# Reading an antibody interface, side chain by side chain

The target was Diphthamide biosynthesis protein 3: MAVFHDEVEIEDFQYDDSDSYFYPRPCGDNFCITKEDLENGEDVATCPSCSLIIKVIYDKDQFMCGGTVPAPSTNKELNAEEC

The starting antibody Fv, its heavy chain (HC) and light chain (LC) each numbered sequentially, was: VH: EVQLVQSGAEVKKPGSSVKVSCKASGGNFSKSYISWVRQAPGQGLEWMGGIIIFLQTPNYAQKFQGRVTITADESTSTAYMELSSLRSEDTAVYYCARIEKGGDEVHISWGQGTLVTVSS VL: NFMLTQPHSVSESPGKTVTISCTRSSGSISPNYLRWYQQRPGSAPTTVIYRGDQRPSGVPDRFSGSIDSSSNSASLTISGLKTEDEADYYCQSMDASTEIFVFGGGTKLTVL

Backbone model:
Amino acid sequence: MAVFHDEVEIEDFQYDDSDSYFYPRPCGDNFCITKEDLENGEDVATCPSCSLIIKVIYDKDQFMCGGTVPAPSTNKELNAEEC
Amino acid sequence: EVQLVQSGAEVKKPGSSVKVSCKASGGNFSKSYISWVRQAPGQGLEWMGGIIIFLQTPNYAQKFQGRVTITADESTSTAYMELSSLRSEDTAVYYCARIEKGGDEVHISWGQGTLVTVSS
Amino acid sequence: NFMLTQPHSVSESPGKTVTISCTRSSGSISPNYLRWYQQRPGSAPTTVIYRGDQRPSGVPDRFSGSIDSSSNSASLTISGLKTEDEADYYCQSMDASTEIFVFGGGTKLTVL
Repeated sequence: MAVFHDEVEIEDFQYDDSDSYFYPRPCGDNFCITKEDLENGEDVATCPSCSLIIKVIYDKDQFMCGGTVPAPSTNKELNAEEC
Repeated sequence: EVQLVQSGAEVKKPGSSVKVSCKASGGNFSKSYISWVRQAPGQGLEWMGGIIIFLQTPNYAQKFQGRVTITADESTSTAYMELSSLRSEDTAVYYCARIEKGGDEVHISWGQGTLVTVSS
Repeated sequence: NFMLTQPHSVSESPGKTVTISCTRSSGSISPNYLRWYQQRPGSAPTTVIYRGDQRPSGVPDRFSGSIDSSSNSASLTISGLKTEDEADYYCQSMDASTEIFVFGGGTKLTVL
């Protein structure tokens, strides 16, 4: 059973030029999840320096339509399979 | 180049509060964590707490929970640490430190320190 | 949470090598959060090692860091000791889950 360190709304992540969302940590590293991961229905952000994970809270059906971050297109097609 | 400049020394009476400022220049202030560390005379370094600037989210050492408030103003690139209900044991030099990621590196910079003396 | 234990003092002659230990009391030590600071008398600390073994720009390569998982400890090694290395040295780490930082008690290095 996965144990999440925290559950964080996607709106609290910072979006960068590499199409990644990051959530800063006091140690200087970040929890990270990519835009592609979110589009594929993933909701787990990982940190490169430890085994902790956080759950990303977002609207999977409306992610591309309702972003608070820059999106490169208005492509709204959601992949809801297998989730 | 990253620099941290702290407010000047203060003399306070027991029971009062002190607010120390830490002005940052260089780097990306919003992506930083600002840590507050104190050092009583002749003693070691003691972590008090810090704040993730972008999130405006402080965290505190249990010892100081309820007495310390850490804040930041992005518009002035300044972090603050306020310690209330001062006692003589709070006499110390107070440092801010800035932790930020630069590429694959982690950069840690220290302010010059602020002496706070608590005496009757 | 955990404590970091350092020797109270160490001494060694110029040109020699000294190692300062930093032992974590509970939980596994990790290089990811492990830092070493140098503090000369009357001055603010400066960072000499981060992430267990990385040197910031400007720190001489005679400063090195290491982790020993079997003893649950970190070490700062200073080779070619110079009189300017006489200072207090602190290790620091973080509890990954609570994000609480802990300093070691500090080690006074005397160069004789």

All the structures and binding outcomes here came from computation, and none was measured.

## The light-chain loops and the target's P24 to G28 stretch

We began with two LC mutations, S to N at position 30 and S to Y at position 97. The modelled interaction got much stronger. LC S30 had lacked a steady partner, whereas the longer asparagine hydrogen-bonded to the backbone of target S49. LC S97 had made a backbone hydrogen bond to target H5, and the tyrosine rested against that residue. The HC also gained contacts with target P24, G28 and E81. Neither mutation could take the credit alone, and both entered the parent sequence, the best design so far, on which each step was built and judged.

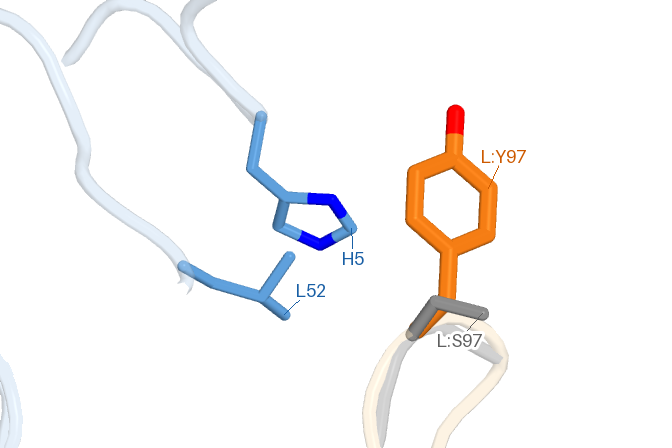
S to Y at LC position 97 beside target H5 and L52, with the old binder overlaid on the new pose, the old side chain gray, the new one orange and the target blue. Each close-up shows one of several predicted models, with close polar atoms joined by dashes; the text counts only contacts that most of the models share.

Next came I to Y at HC position 52 with Y to H at LC position 33, and the predicted interaction became far weaker. HC I52 had lain across target P24, R25 and P26, while LC Y33 had touched target C27 and hydrogen-bonded to R25 and S49. No reliable pose emerged, so crowding by the tyrosine or the shorter reach of histidine remained conjecture.

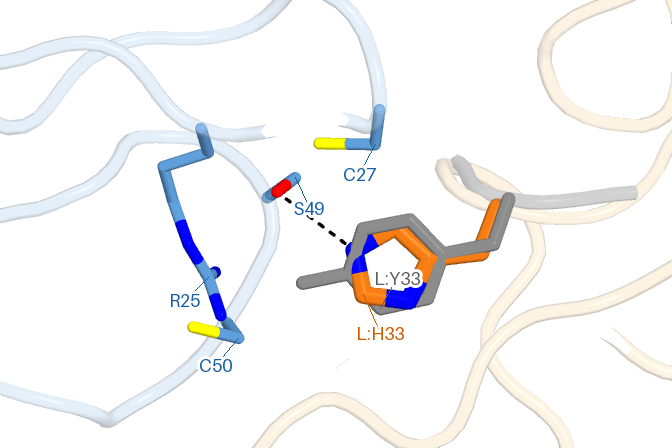
Y to H at LC position 33, with target R25, C27, S49 and C50.

Pairing L to S at HC position 55 with Y to Q at LC position 97 weakened the modelled interaction. The serine hydrogen-bonded to target Y23 but gave up leucine's contact with P24, and the glutamine replaced packing against target H5 with a backbone hydrogen bond. The polar contacts apparently did not repay the lost packing.

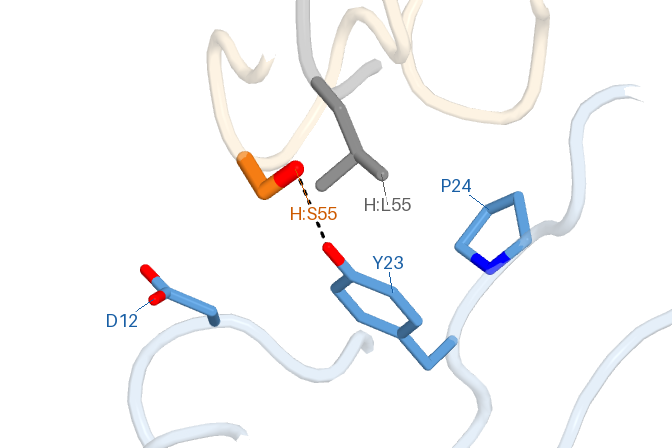
L to S at HC position 55, near target D12, Y23 and P24.

With Y to L at HC position 33 and V to M at HC position 106, the computed interaction was much weaker. The leucine still met target P26, as the tyrosine had, and both new side chains reached target G28. Meanwhile, HC K101 lost its contact with that glycine, and LC Y33 lost its hydrogen bond to the target S49 backbone. An aromatic ring may have suited the proline better, though this step could not separate the two mutations.

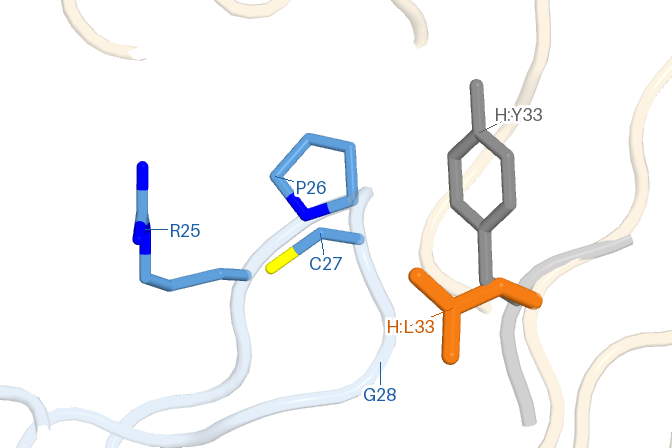
Y to L at HC position 33, alongside target R25 through G28.

## The heavy chain near target Q14

The next step combined K to I at HC position 31 with I to E at HC position 53, and the modelled interaction held about level. HC K31 had touched target L78 and formed a salt bridge with E81, whereas isoleucine only grazed target Q14 and P24. HC position 53 went from brushing target K76 to having no steady partner. That salt bridge therefore looked dispensable, but without a gain the parent sequence stayed as it was.

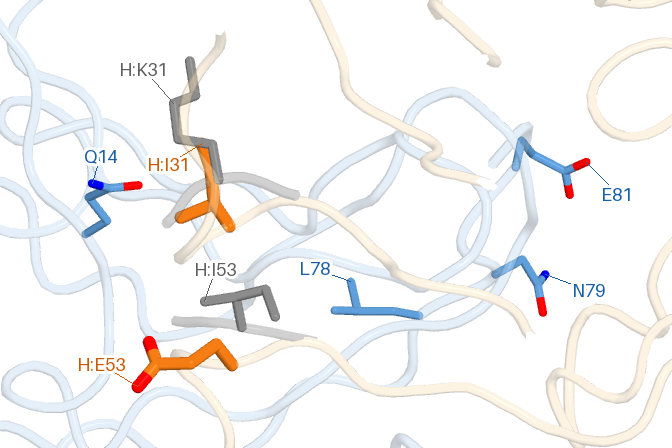
K to I at HC position 31 and I to E at HC position 53, with target Q14, L78, N79 and E81.

What about F to L at HC position 54? The predicted interaction hardly moved. The ring had touched target F13, Q14, P24 and K76, and leucine kept only Q14 and P24, which suggested that the ring's extra reach contributed little.

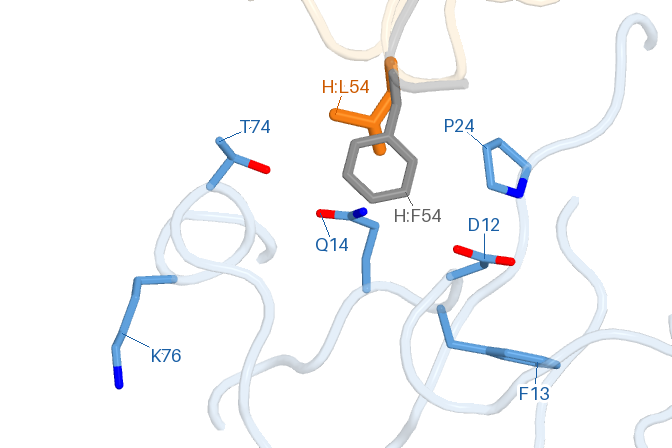
F to L at HC position 54, among target F13, Q14, P24 and K76.

## The charges at target D29 and R25

We then saw N to I at HC position 59 together with R to Y at LC position 51. The modelled interaction weakened sharply. HC N59 had only skimmed target P26, but LC R51 had formed a salt bridge with target D29, which a neutral tyrosine could not reproduce. That was a plausible cause, although this variant could not be placed on the target with confidence.

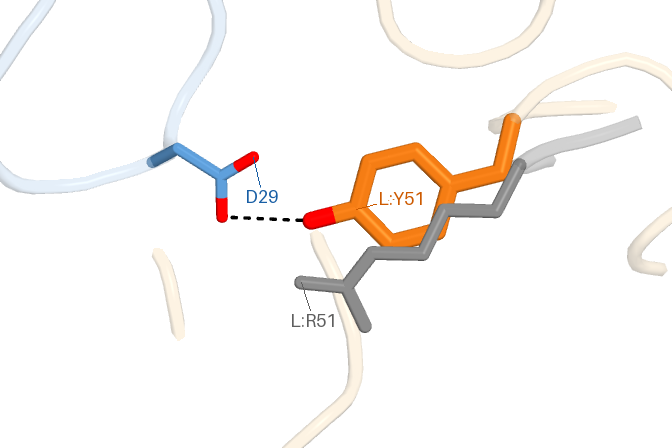
R to Y at LC position 51, with target D29.

On its own, R to A at LC position 51 made the computed interaction weaker. The salt bridge to target D29 vanished, and the small alanine found nothing in its place. This single mutation gave cleaner evidence that a long, positive side chain suited the spot.

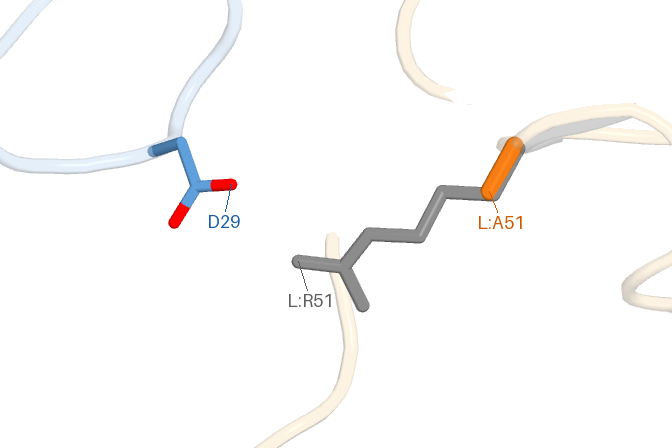
R to A at LC position 51, opposite target D29.

Two LC mutations followed, N to H at position 32 and E to D at position 99, and the predicted interaction got weaker. Yet the histidine still met target S49, and the aspartate kept both the salt bridge to target R25 and the contact with P26. Elsewhere, LC Y97 shifted from target H5 to L52, and HC K101 left target G28. The contacts at the mutated positions did not explain the loss.

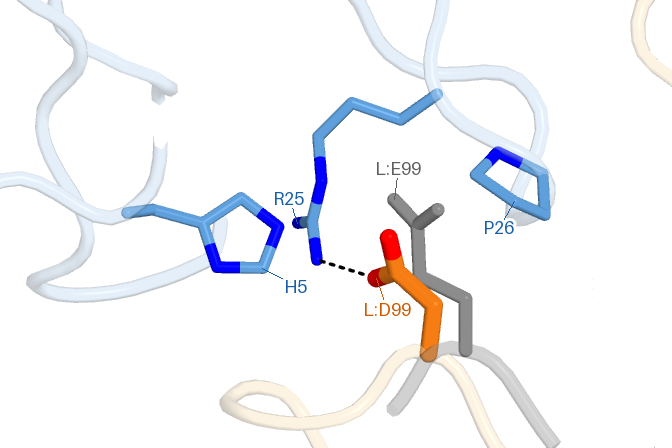
E to D at LC position 99, with target H5, R25 and P26.

Changing Y to E at LC position 33 left the modelled interaction far weaker. Glutamate formed a salt bridge with target R25 and still touched C27, but tyrosine's packing and hydrogen bonds at target S49 were gone. It seemed that a matching charge could not replace a ring and hydroxyl that linked two segments of the target.

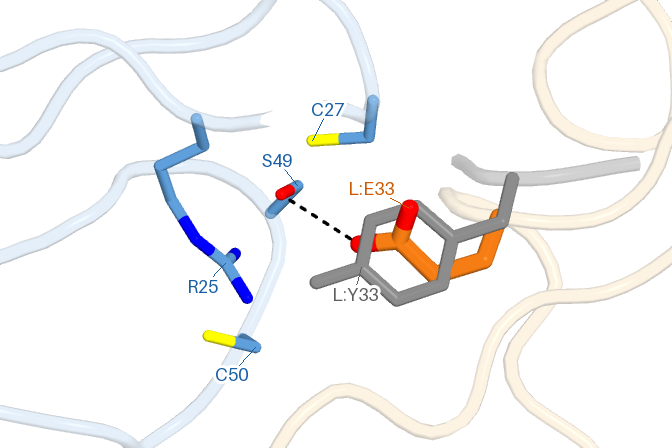
Y to E at LC position 33, beside target R25, C27, S49 and C50.

## The second heavy-chain loop and target Y23

After F to I at HC position 54, the computed interaction was about as strong as before. Of the ring's partners, isoleucine retained only target Q14. As with leucine, a smaller hydrophobic side chain appeared sufficient, though the parent sequence kept its phenylalanine.

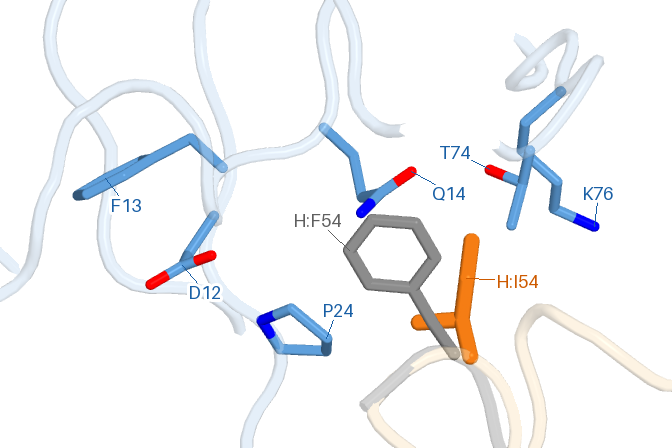
F to I at HC position 54, with target F13, Q14, P24 and K76.

Next door, L to M at HC position 55 weakened the modelled interaction. Leucine had sat against target Y23 and P24, while methionine touched Y23 and D12. Exchanging a nonpolar proline for an acidic neighbor was probably a poor trade for a hydrophobic side chain.

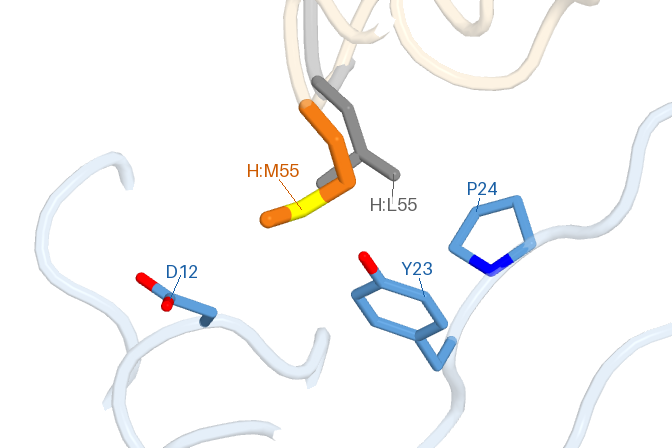
L to M at HC position 55, beside target D12, Y23 and P24.

Another step joined L to V at HC position 55 with M to V at LC position 94. The predicted interaction came out much weaker, with no trustworthy pose to inspect. In the parent sequence, these residues had covered target Y23 and P24, and target C27, respectively. The shorter valines may have failed to reach those surfaces.

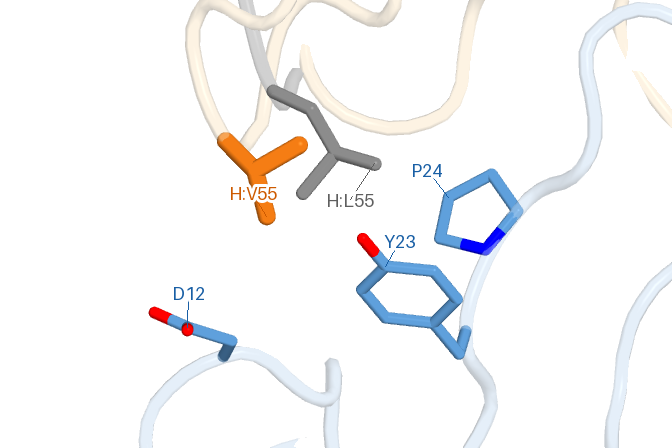
L to V at HC position 55, with target D12, Y23 and P24.

Then came L to F at HC position 55 with P to S at LC position 31, which greatly weakened the modelled interaction. Phenylalanine kept target Y23 and P24 and added D12, but HC I52 lost target R25, HC F54 lost target P24, and LC Y33 lost its bond to the target S49 backbone. LC position 31 had no steady contact either way. The larger ring may have displaced its neighbors, or removing proline may have loosened the LC loop.

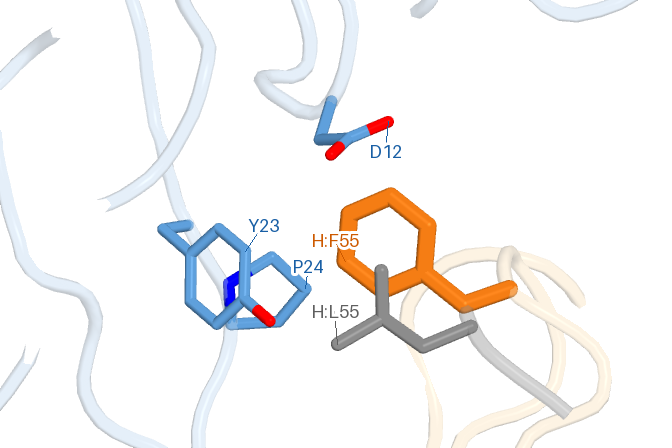
L to F at HC position 55, near target D12, Y23 and P24.

## The second and third heavy-chain loops

The mutation D to S at HC position 104 left the computed interaction essentially unchanged. Aspartate had sat near the similarly negative target E82, and serine made no lasting contact. HC K101 also stopped touching target E81, so any relief from repulsion was perhaps small or offset. The parent sequence still carried only the mutations from the first step.

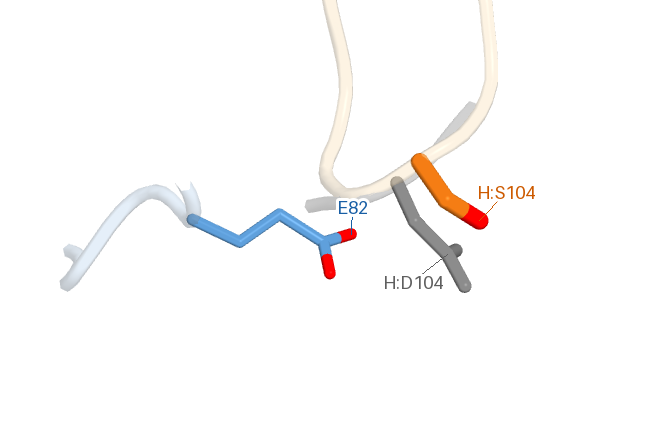
D to S at HC position 104, with target E82.

With F to V at HC position 54 and T to K at HC position 57, the modelled interaction got stronger. Valine kept just target Q14, and lysine brushed target Y23 where threonine had had no steady partner. These sparse contacts did not explain the gain, although added positive charge might have suited this acidic target. Both mutations joined the parent sequence.

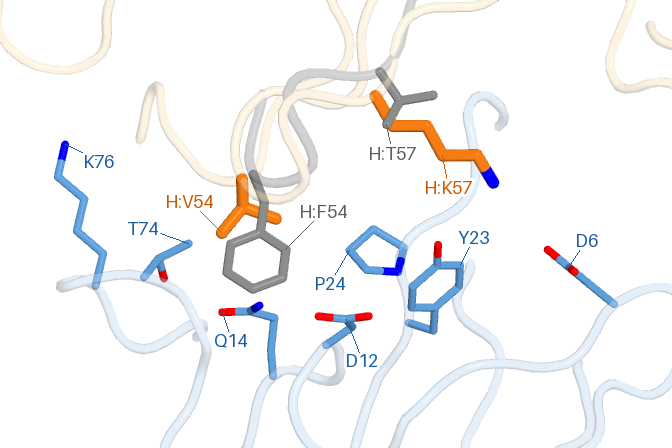
F to V at HC position 54 and T to K at HC position 57, with target D6, D12, Q14, Y23, P24 and K76.

On that background, V to L at HC position 106 strengthened the predicted interaction. Valine had scarcely reached target C27, whereas the longer leucine settled against G28, where the lack of a side chain plausibly allowed a close approach. HC K101 meanwhile exchanged its salt bridge with target D29 for a hydrogen bond to the target E81 backbone. Methionine had also reached target G28 in an earlier, paired step, so that contact alone was no guarantee. The leucine was kept.

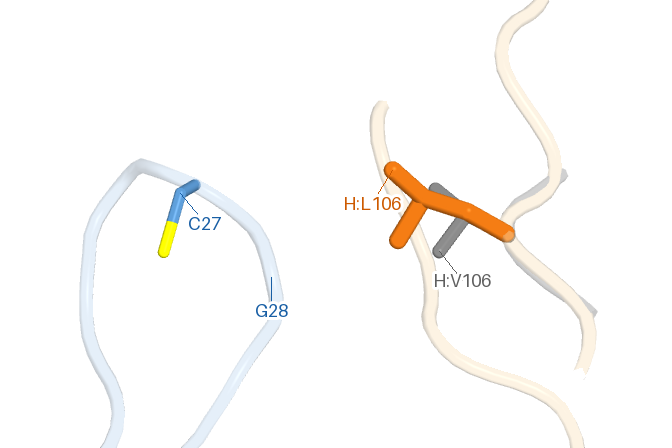
V to L at HC position 106, beside target C27 and G28.

## The whole interface

The best design combined LC N30 and Y97 with HC V54, K57 and L106, and its modelled interaction was far stronger than that of the start. Its sequence was: VH: EVQLVQSGAEVKKPGSSVKVSCKASGGNFSKSYISWVRQAPGQGLEWMGGIIIVLQKPNYAQKFQGRVTITADESTSTAYMELSSLRSEDTAVYYCARIEKGGDELHISWGQGTLVTVSS VL: NFMLTQPHSVSESPGKTVTISCTRSSGSINPNYLRWYQQRPGSAPTTVIYRGDQRPSGVPDRFSGSIDSSSNSASLTISGLKTEDEADYYCQSMDAYTEIFVFGGGTKLTVL

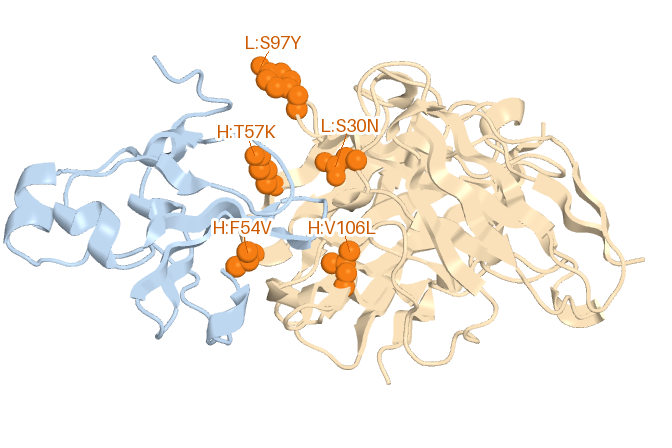
The whole final complex, with the target pale blue, the binder pale orange and the side chains that differ from the start as orange spheres.

So what did this target want? The predictions favored a binder that enclosed target P24 through G28 with hydrophobic and aromatic side chains: HC Y33, I52 and L106, and LC M94 and F101. They favored complementary charges at the flanks, with LC E99 facing target R25 and LC R51 facing target D29. Tyrosine at LC position 33 tied target R25 to S49, and LC N30 and Y97, favored as a pair, reached target S49 and H5.

Leucine was preferred at HC position 55, against target Y23 and P24, while HC position 54 accepted smaller hydrophobic residues and did best as valine alongside HC K57. The predictions argued against removing the positive charge at LC position 51, replacing HC L55 even with methionine, or trading the ring of LC Y33 for a salt bridge.